Side-chain swaps in a minibinder against an Acinetobacter DUF3168 protein

The starting design is a helical minibinder of 82 residues that sits across strands and loops of a DUF3168 domain-containing protein from Acinetobacter. Every structure and binding effect described here is computed rather than measured.

Target sequence: MNIPPIFPLLAQSPDVTNLISNPDGTIRAFRFGLADEGTEMPYVVWRNISGTSDNNIDDRPNGDQVVIQIDVYGTDDEIVDKLAKAARYAIELDCNVISYRDIDQDPITAEYHIGFDVMWLLPR

Starting binder: GLRLPEVELSEEQERRFLELYEREPESKSEVLEEAVEIAGDDVAAVAQILMLAQGALPEETSEAEVRRTLRIAEEAIRRRRQ

Predicted complex (target, then binder):
């Protein structure tokens, strides 16, 4: 069973964990919307956008292709920018970054957000 | 260090996990309910599903993360029984 190892890659990066660690030693990195309402900021979330096998008859012995949307939230624009750069750096050797959305601020909550998408090629 | 016992999912559990993984539920409660549907009352199997969904193996995950995931799995099982 091959699944993008996003959580462990984030967990092993000091630049990431310095920003999203809780006092108990856990980190605020979540998939499947596992972040509770009221989760302390900043935090990282991700979700699959697509997960289809490549055509096995091309010339490469490829695995499955998975597109992942990664989102970073925070109350401070500099911290959100740092966290997004750290998260990308932590994973970019293992996937391809295919889009990047520059920092935005929710006009009602004043929260900052950066999102980017990556493509992961998983071995069979 | 302390870690989850090694848990091997059955072929059927693995198939149902992959369906959950690809469907991408939008809420925490839905994810937890589906994990319990897949693994039943087996706390270790539920916790393994939640870790696998994040791409983590229990032996590669800190004791704090393992304990948090076990607590989440136990709570999910308890809620289903109610």
């Amino acid at each position: 069973m091959n699944i993008p190892p996003i959580f462990p890659l984030l967990a092993q990066s000091p630049d990431v964990t310095n920003l999203i660690s809780n006092p108990d030693g856990t980190i605020r990195a979540f998939r499947f919307g596992l972040a509770d309402e009221g989760t302390e900021m900043p935090y990282v979330v991700w979700r699959n956008i697509s997960g289809t096998s490549d055509n096995n008859i091309d010339d490469r012995p490829n695995g499955d292709q998975v597109v992942i949307q990664i989102d970073v939230y925070g109350t401070d624009d500099e911290i959100v920018d740092k966290l997004a750069k750290a998260a990308r750096y932590a994973i970019e050797l293992d996937c391809n970054v295919i889009s990047y959305r520059d920092i935005d601020q929710d006009p009602i909550t004043a929260e900052y957000h950066i999102g980017f998408d990556v493509m992961w090629l998983l071995p069979r | 260090g302390l870690r989850l016992p090694e848990v091997e999912l059955s072929e059927e559990q693995e198939r149902r996990f992959l369906e959950l993984y690809e469907r991408e539920p939008e809420s925490k409660s839905e994810v937890l309910e589906e994990a319990v549907e897949i693994a039943g009352d087996d706390v270790a199997a539920v916790a393994q599903i939640l870790m696998l969904a994040q791409g983590a193996l229990p032996e590669e995950t800190s004791e704090a993360e393992v304990r948090r995931t076990l607590r989440i799995a136990e709570e999910a099982i308890r809620r289903r029984r109610q």

Binder helix 1 lies against the target's N-terminal M1 and I3. In the following loop, binder E24 forms a salt bridge with target R31 and hydrogen bonds to the backbone of target N48. Binder P25, V31 and A53 gather around target F32, while helix 4 rests on the target's G25 to I27 loop through A64, E65 and R68. Each mutant is made from the best binder so far, called the reference, and compared with it.

The first mutant, P25G/E26M/K28Q/A56Q, is favored by the calculation and becomes the reference. Binder G25 and M26 now hydrogen bond, backbone to backbone, with target F32, and the methionine also lies against it. Replacing proline frees an amide and loosens the loop, which may permit this pairing. In helix 2, Q28 trades the lysine's salt bridge with target D36 for contact with target F30 and hydrogen bonds to the backbone of R31 and L34. Binder Q56 settles on target F7, which alanine only grazed. No swap can be credited separately.

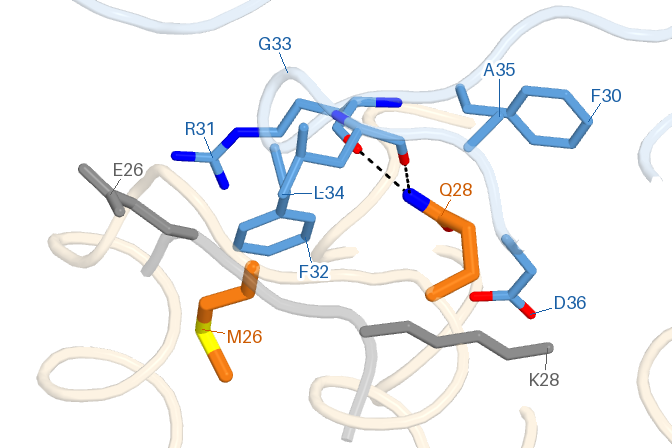
K28Q and E26M beside target F30 to D36, with old side chains gray, new ones orange and target residues blue. Here and below, any dashes link polar atoms that lie close in one sampled model; a bond that most other predictions lack is treated as absent in the text.

Q28M is expected to reduce affinity sharply. Methionine has a similar reach to glutamine but lacks the amide that bonds to the backbone of target R31 and L34. The complex is no longer reliably placed, so whether that loss is the cause remains uncertain.

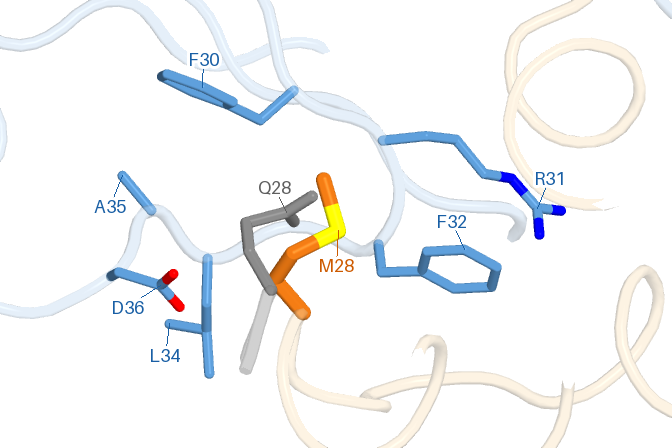
Q28M with target F30, R31, L34 and D36.

With Y21D, in helix 1, predicted affinity is about unchanged, and the reference stays. The tyrosine's packing against target M1, I3 and R31 gives way to a salt bridge with R31, while the backbone hydrogen bond to that arginine survives. Charge pairing plausibly compensates for the lost ring.

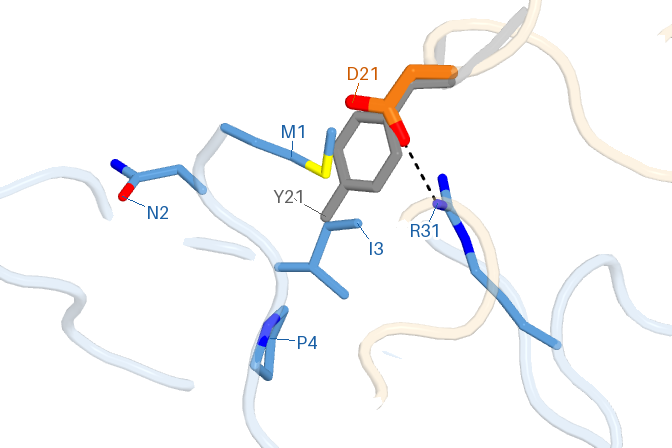
Y21D with target M1, I3 and R31.

The calculation strongly disfavors Q28I, and no dependable pose emerges. Isoleucine's side chain cannot hydrogen bond to the target backbone as glutamine's does, and its branch near the main chain may fit poorly beside target F30.

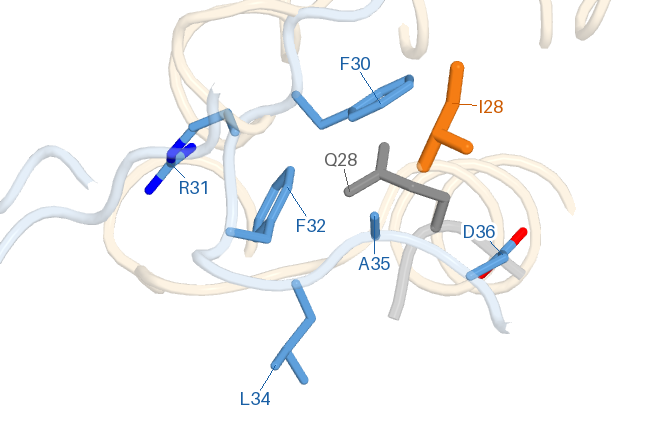
Q28I laid onto the earlier pose, near target F30, R31, L34 and D36.

G25S/Q28L/S29L/E60I is expected to be a much weaker binder. The leucines remove polar groups that bond to the target's R31 to D36 stretch, and serine restricts the loop where glycine pairs with target F32. Binder E60 had only brushed target P8. Without a trustworthy pose, the damage cannot be apportioned.

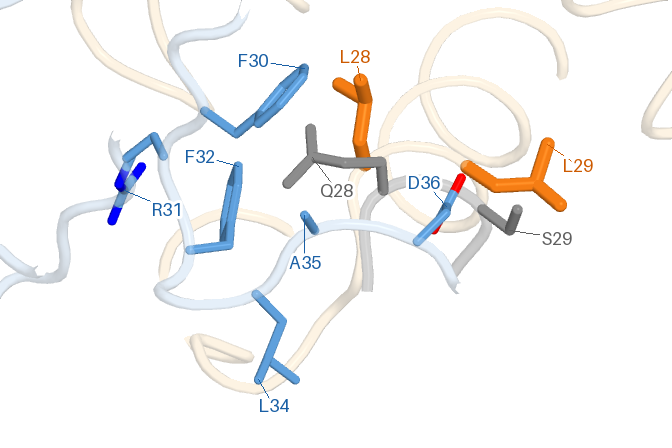
Q28L and S29L overlaid on the earlier pose, with target F30, R31, L34 and D36.

S29Y alone is far inferior by the score. Serine, near the start of helix 2, holds target D36 through its backbone and its hydroxyl, whereas tyrosine makes no lasting contact. Binder E24 also loses its links to target R31, R47 and N48 and bonds to target S50 instead. The ring seems too bulky for this carboxylate-binding site.

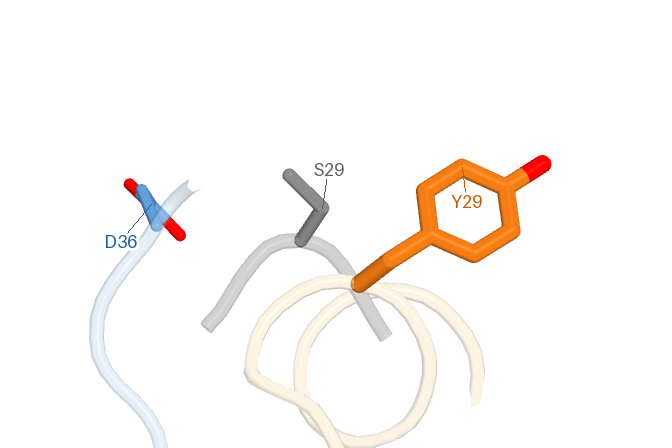
S29Y beside target D36.

Y21F/S27L/V31R/G55Y is heavily disfavored by the calculation and yields no reliable complex. Position 21 loses only a hydroxyl, but V31R puts a long, charged side chain where valine meets target F32. S27L and G55Y add bulk to loops that had just skimmed the target. Crowding or buried charge could be responsible.

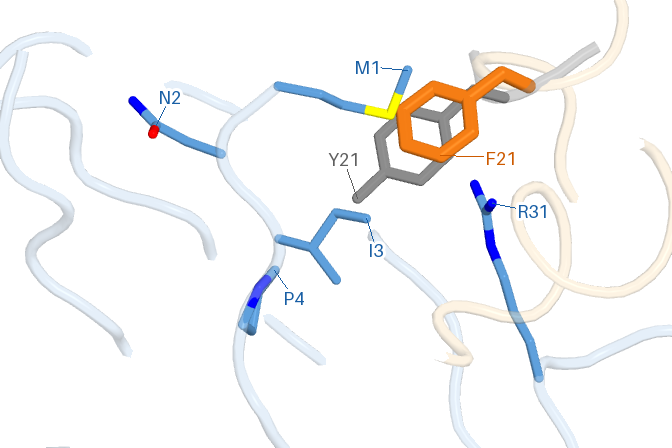
Y21F with target M1, I3 and R31.

A large reduction in affinity is expected from R23Y. The backbone of this loop arginine hydrogen bonds to target R31, while tyrosine merely grazes target F32. Binder S27 gains a bond to target D36, but binder E24 loses its bond to the backbone of target N48, suggesting that the swap disturbs the loop's seating.

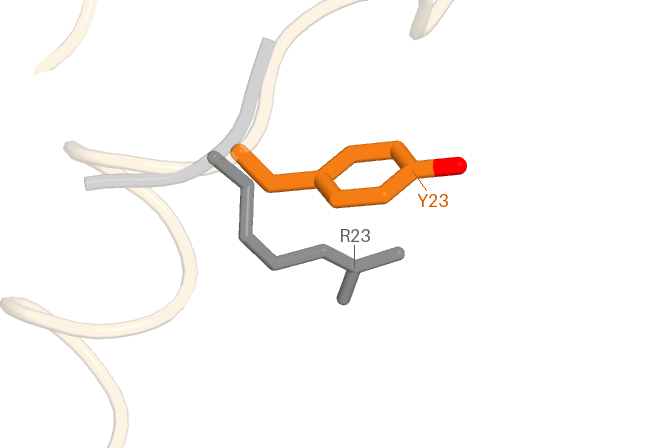
R23Y, with no target residue close enough to draw.

E8P is superior by the score and is carried forward in the new reference. Neither glutamate nor proline at binder position 8 makes steady contact with the target, so the interface does not explain the gain. Proline may stiffen this N-terminal loop.

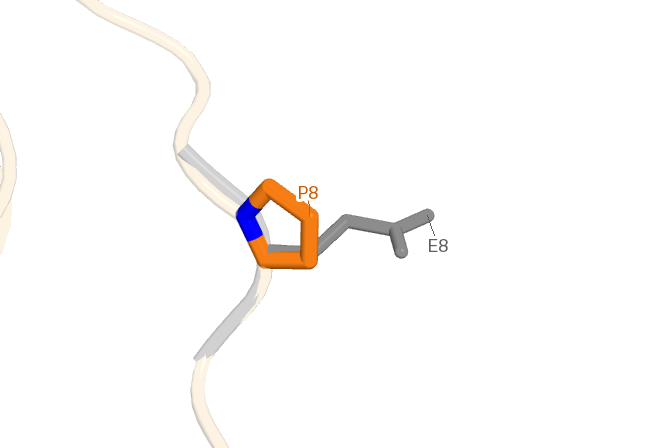
E8P in the binder, with no target residue in drawing range.

R23P/E24K/S29T/R71K is expected to bind far more weakly. The pose shifts, bringing binder P23 against target N48 and S50 and breaking binder G25's pairing with target F32. K24 reverses the charge that complemented target R31 and disengages. Even the conservative swaps let go, T29 of target D36 and K71 of the arginine's salt bridge with target D24, though these losses may follow from the shift.

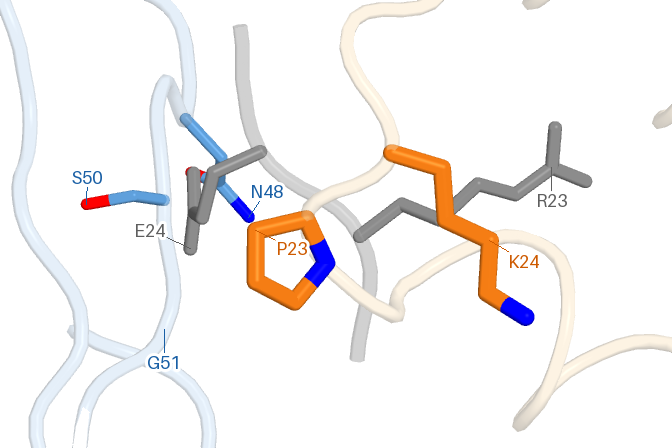
E24K and R23P near target N48, S50 and G51, with the old binder laid onto the new pose.

The calculation is essentially indifferent to E59D, which is not kept. This loop position has no stable target contact with either acid, and the charge is preserved. Binder Q54 slips off target F32 at no evident cost.

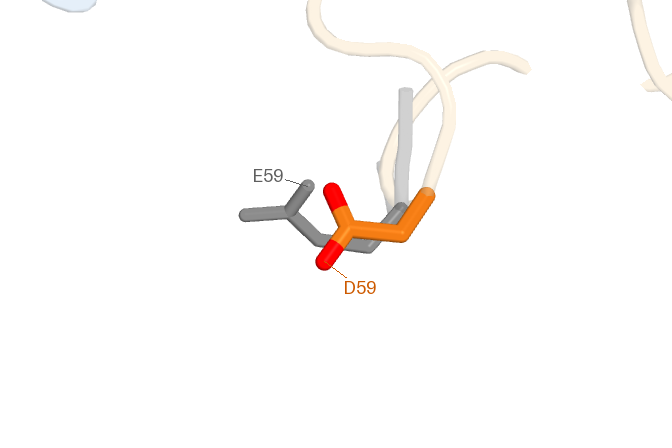
E59D, with no target residue near enough to show.

M26E/Q28L/A53L/Q56E is greatly inferior by the score and cannot be placed with confidence. The glutamates introduce charge where methionine and glutamine lie on target F32 and F7. L28 lacks the amide that bonds to the target backbone, and L53 enlarges a helix 3 residue already against target F32. Any of these could contribute.

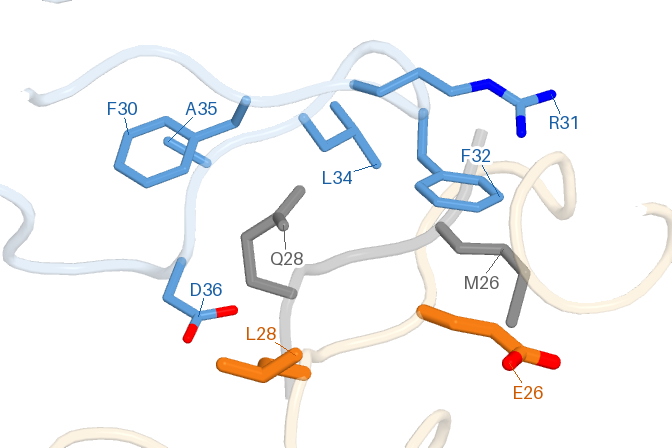
Q28L and M26E superposed on the earlier pose, with target F30, F32, L34 and D36.

Y21I/L32A/A44L/L57P is expected to enhance affinity, and it takes over as the reference. Binder I21 gives up packing on target M1 and R31 but keeps target I3 and the backbone bond to R31. Loop residue P57 meets target P8, where leucine had no steady contact, and binder R68 regains hydrogen bonds to target T26 and I27. Binder R23's backbone bond to target R31 disappears, so it looks dispensable. Positions 32 and 44 stay off the interface and could act through the binder's fold, but the swaps' contributions are not separable.

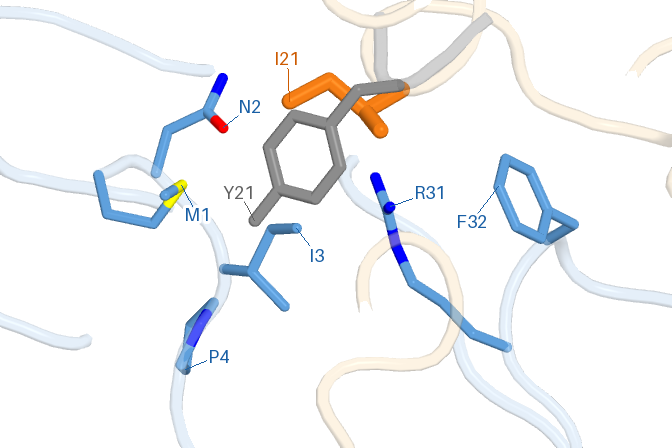
Y21I with target M1, I3, R31 and F32.

Q28Y comes out about level by the score, so glutamine stays. Tyrosine retains the contact with target F30 but none of the hydrogen bonds. Those bonds therefore cannot be essential in this reference. Perhaps an aromatic ring compensates in a way that methionine and isoleucine cannot, or the swaps adopted since then make the position more forgiving.

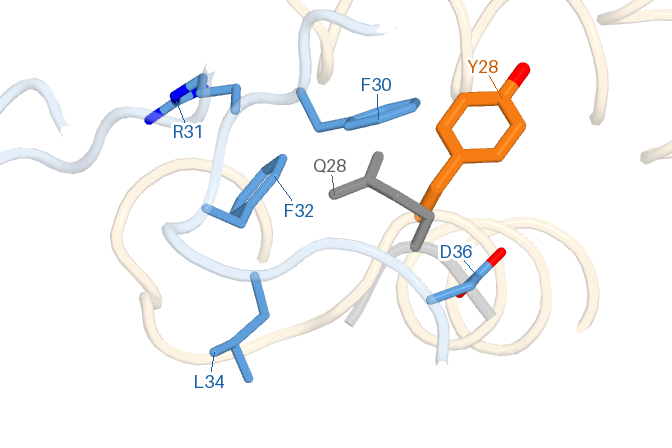
Q28Y with target F30, R31, L34 and D36.

For E24F/G25I/S29N/A53V, the expectation is much weaker binding, with no credible pose. Phenylalanine cannot form the salt bridge to target R31, isoleucine constrains the loop paired with target F32, and asparagine alters the group holding target D36. Valine may also crowd F32. These likely costs cannot be ranked.

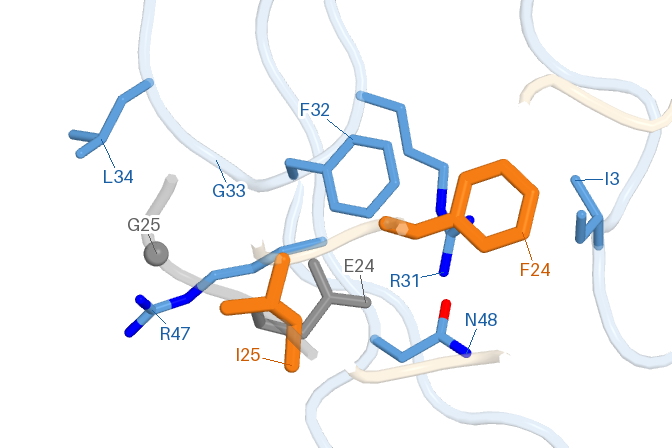
G25I and E24F laid onto the earlier pose, with target R31, F32, R47 and N48.

E22F is neither favored nor disfavored to any clear degree, and the reference stands. At the end of helix 1, a glutamate that scarcely reaches target N2 becomes a ring resting on target M1. Binder Q28 meanwhile loses its bonds to the backbone of target R31 and L34. The effects may cancel, or each may matter little.

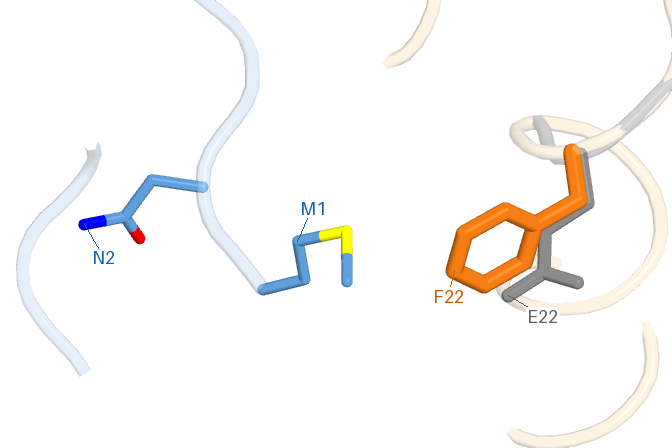
E22F beside target M1 and N2.

G25S/M26A/Q54Y/E65T is expected to reduce affinity substantially. Binder S25 loses the backbone pairing with target F32, although A26 preserves its own. Y54 lies against target R31 and F32 but forfeits glutamine's bond to the R31 backbone. The shorter T65 no longer reaches target F7 or I27. Binder E24 again abandons target R31, R47 and N48 for S50, so the disruption spans several parts of the interface.

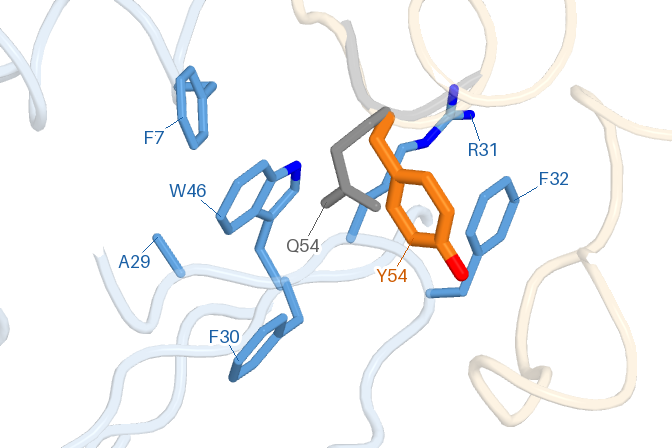
Q54Y with target F7, R31, F32 and W46.

The best design overall is E8P/Y21I/P25G/E26M/K28Q/L32A/A44L/A56Q/L57P. It has a confidently predicted interface and is expected to be a much stronger binder than the start.

Final binder: GLRLPEVPLSEEQERRFLELIEREGMSQSEVAEEAVEIAGDDVLAVAQILMLAQGQPPEETSEAEVRRTLRIAEEAIRRRRQ

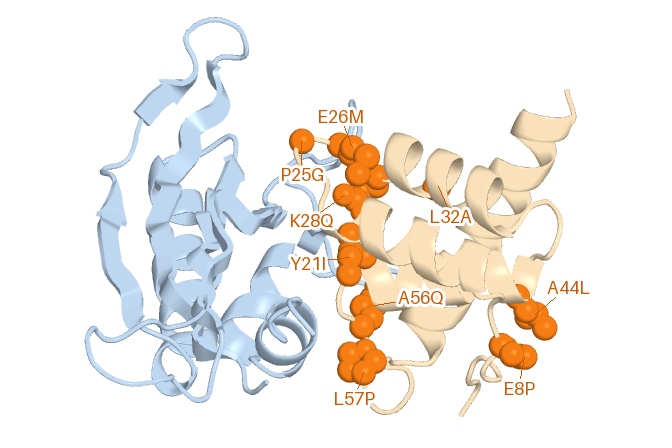
The whole final complex, target pale blue and binder pale orange, with side chains that differ from the start as orange spheres.

The predictions favor a binder that follows the target's F30 to D36 stretch closely, often through backbone hydrogen bonds. They prefer glutamate at binder position 24 for target R31 and N48, glycine at 25 and methionine at 26 along target F32, and a small serine at 29 for target D36. Every much weaker mutant that retains a modelled pose loses the bond from position 24 to target N48. Position 28 takes glutamine, or tyrosine in the final background, while 21 accepts varied side chains with its backbone bond to target R31 intact.

Around this core, the favored design keeps small, nonpolar V31 and A53 against target F32, Q54 at target R31, and Q56 and P57 on target F7 and P8. Long, charged E65, R68 and R71 hold the target's D24 to I27 loop. None of these was tested alone, unlike the proline favored at binder position 8, away from the interface. The predictions argue against aliphatic side chains at 28 and tyrosine at 23 or 29, and, on the weaker evidence of combined swaps, against losing the acid at 24 or enlarging 25 or 53.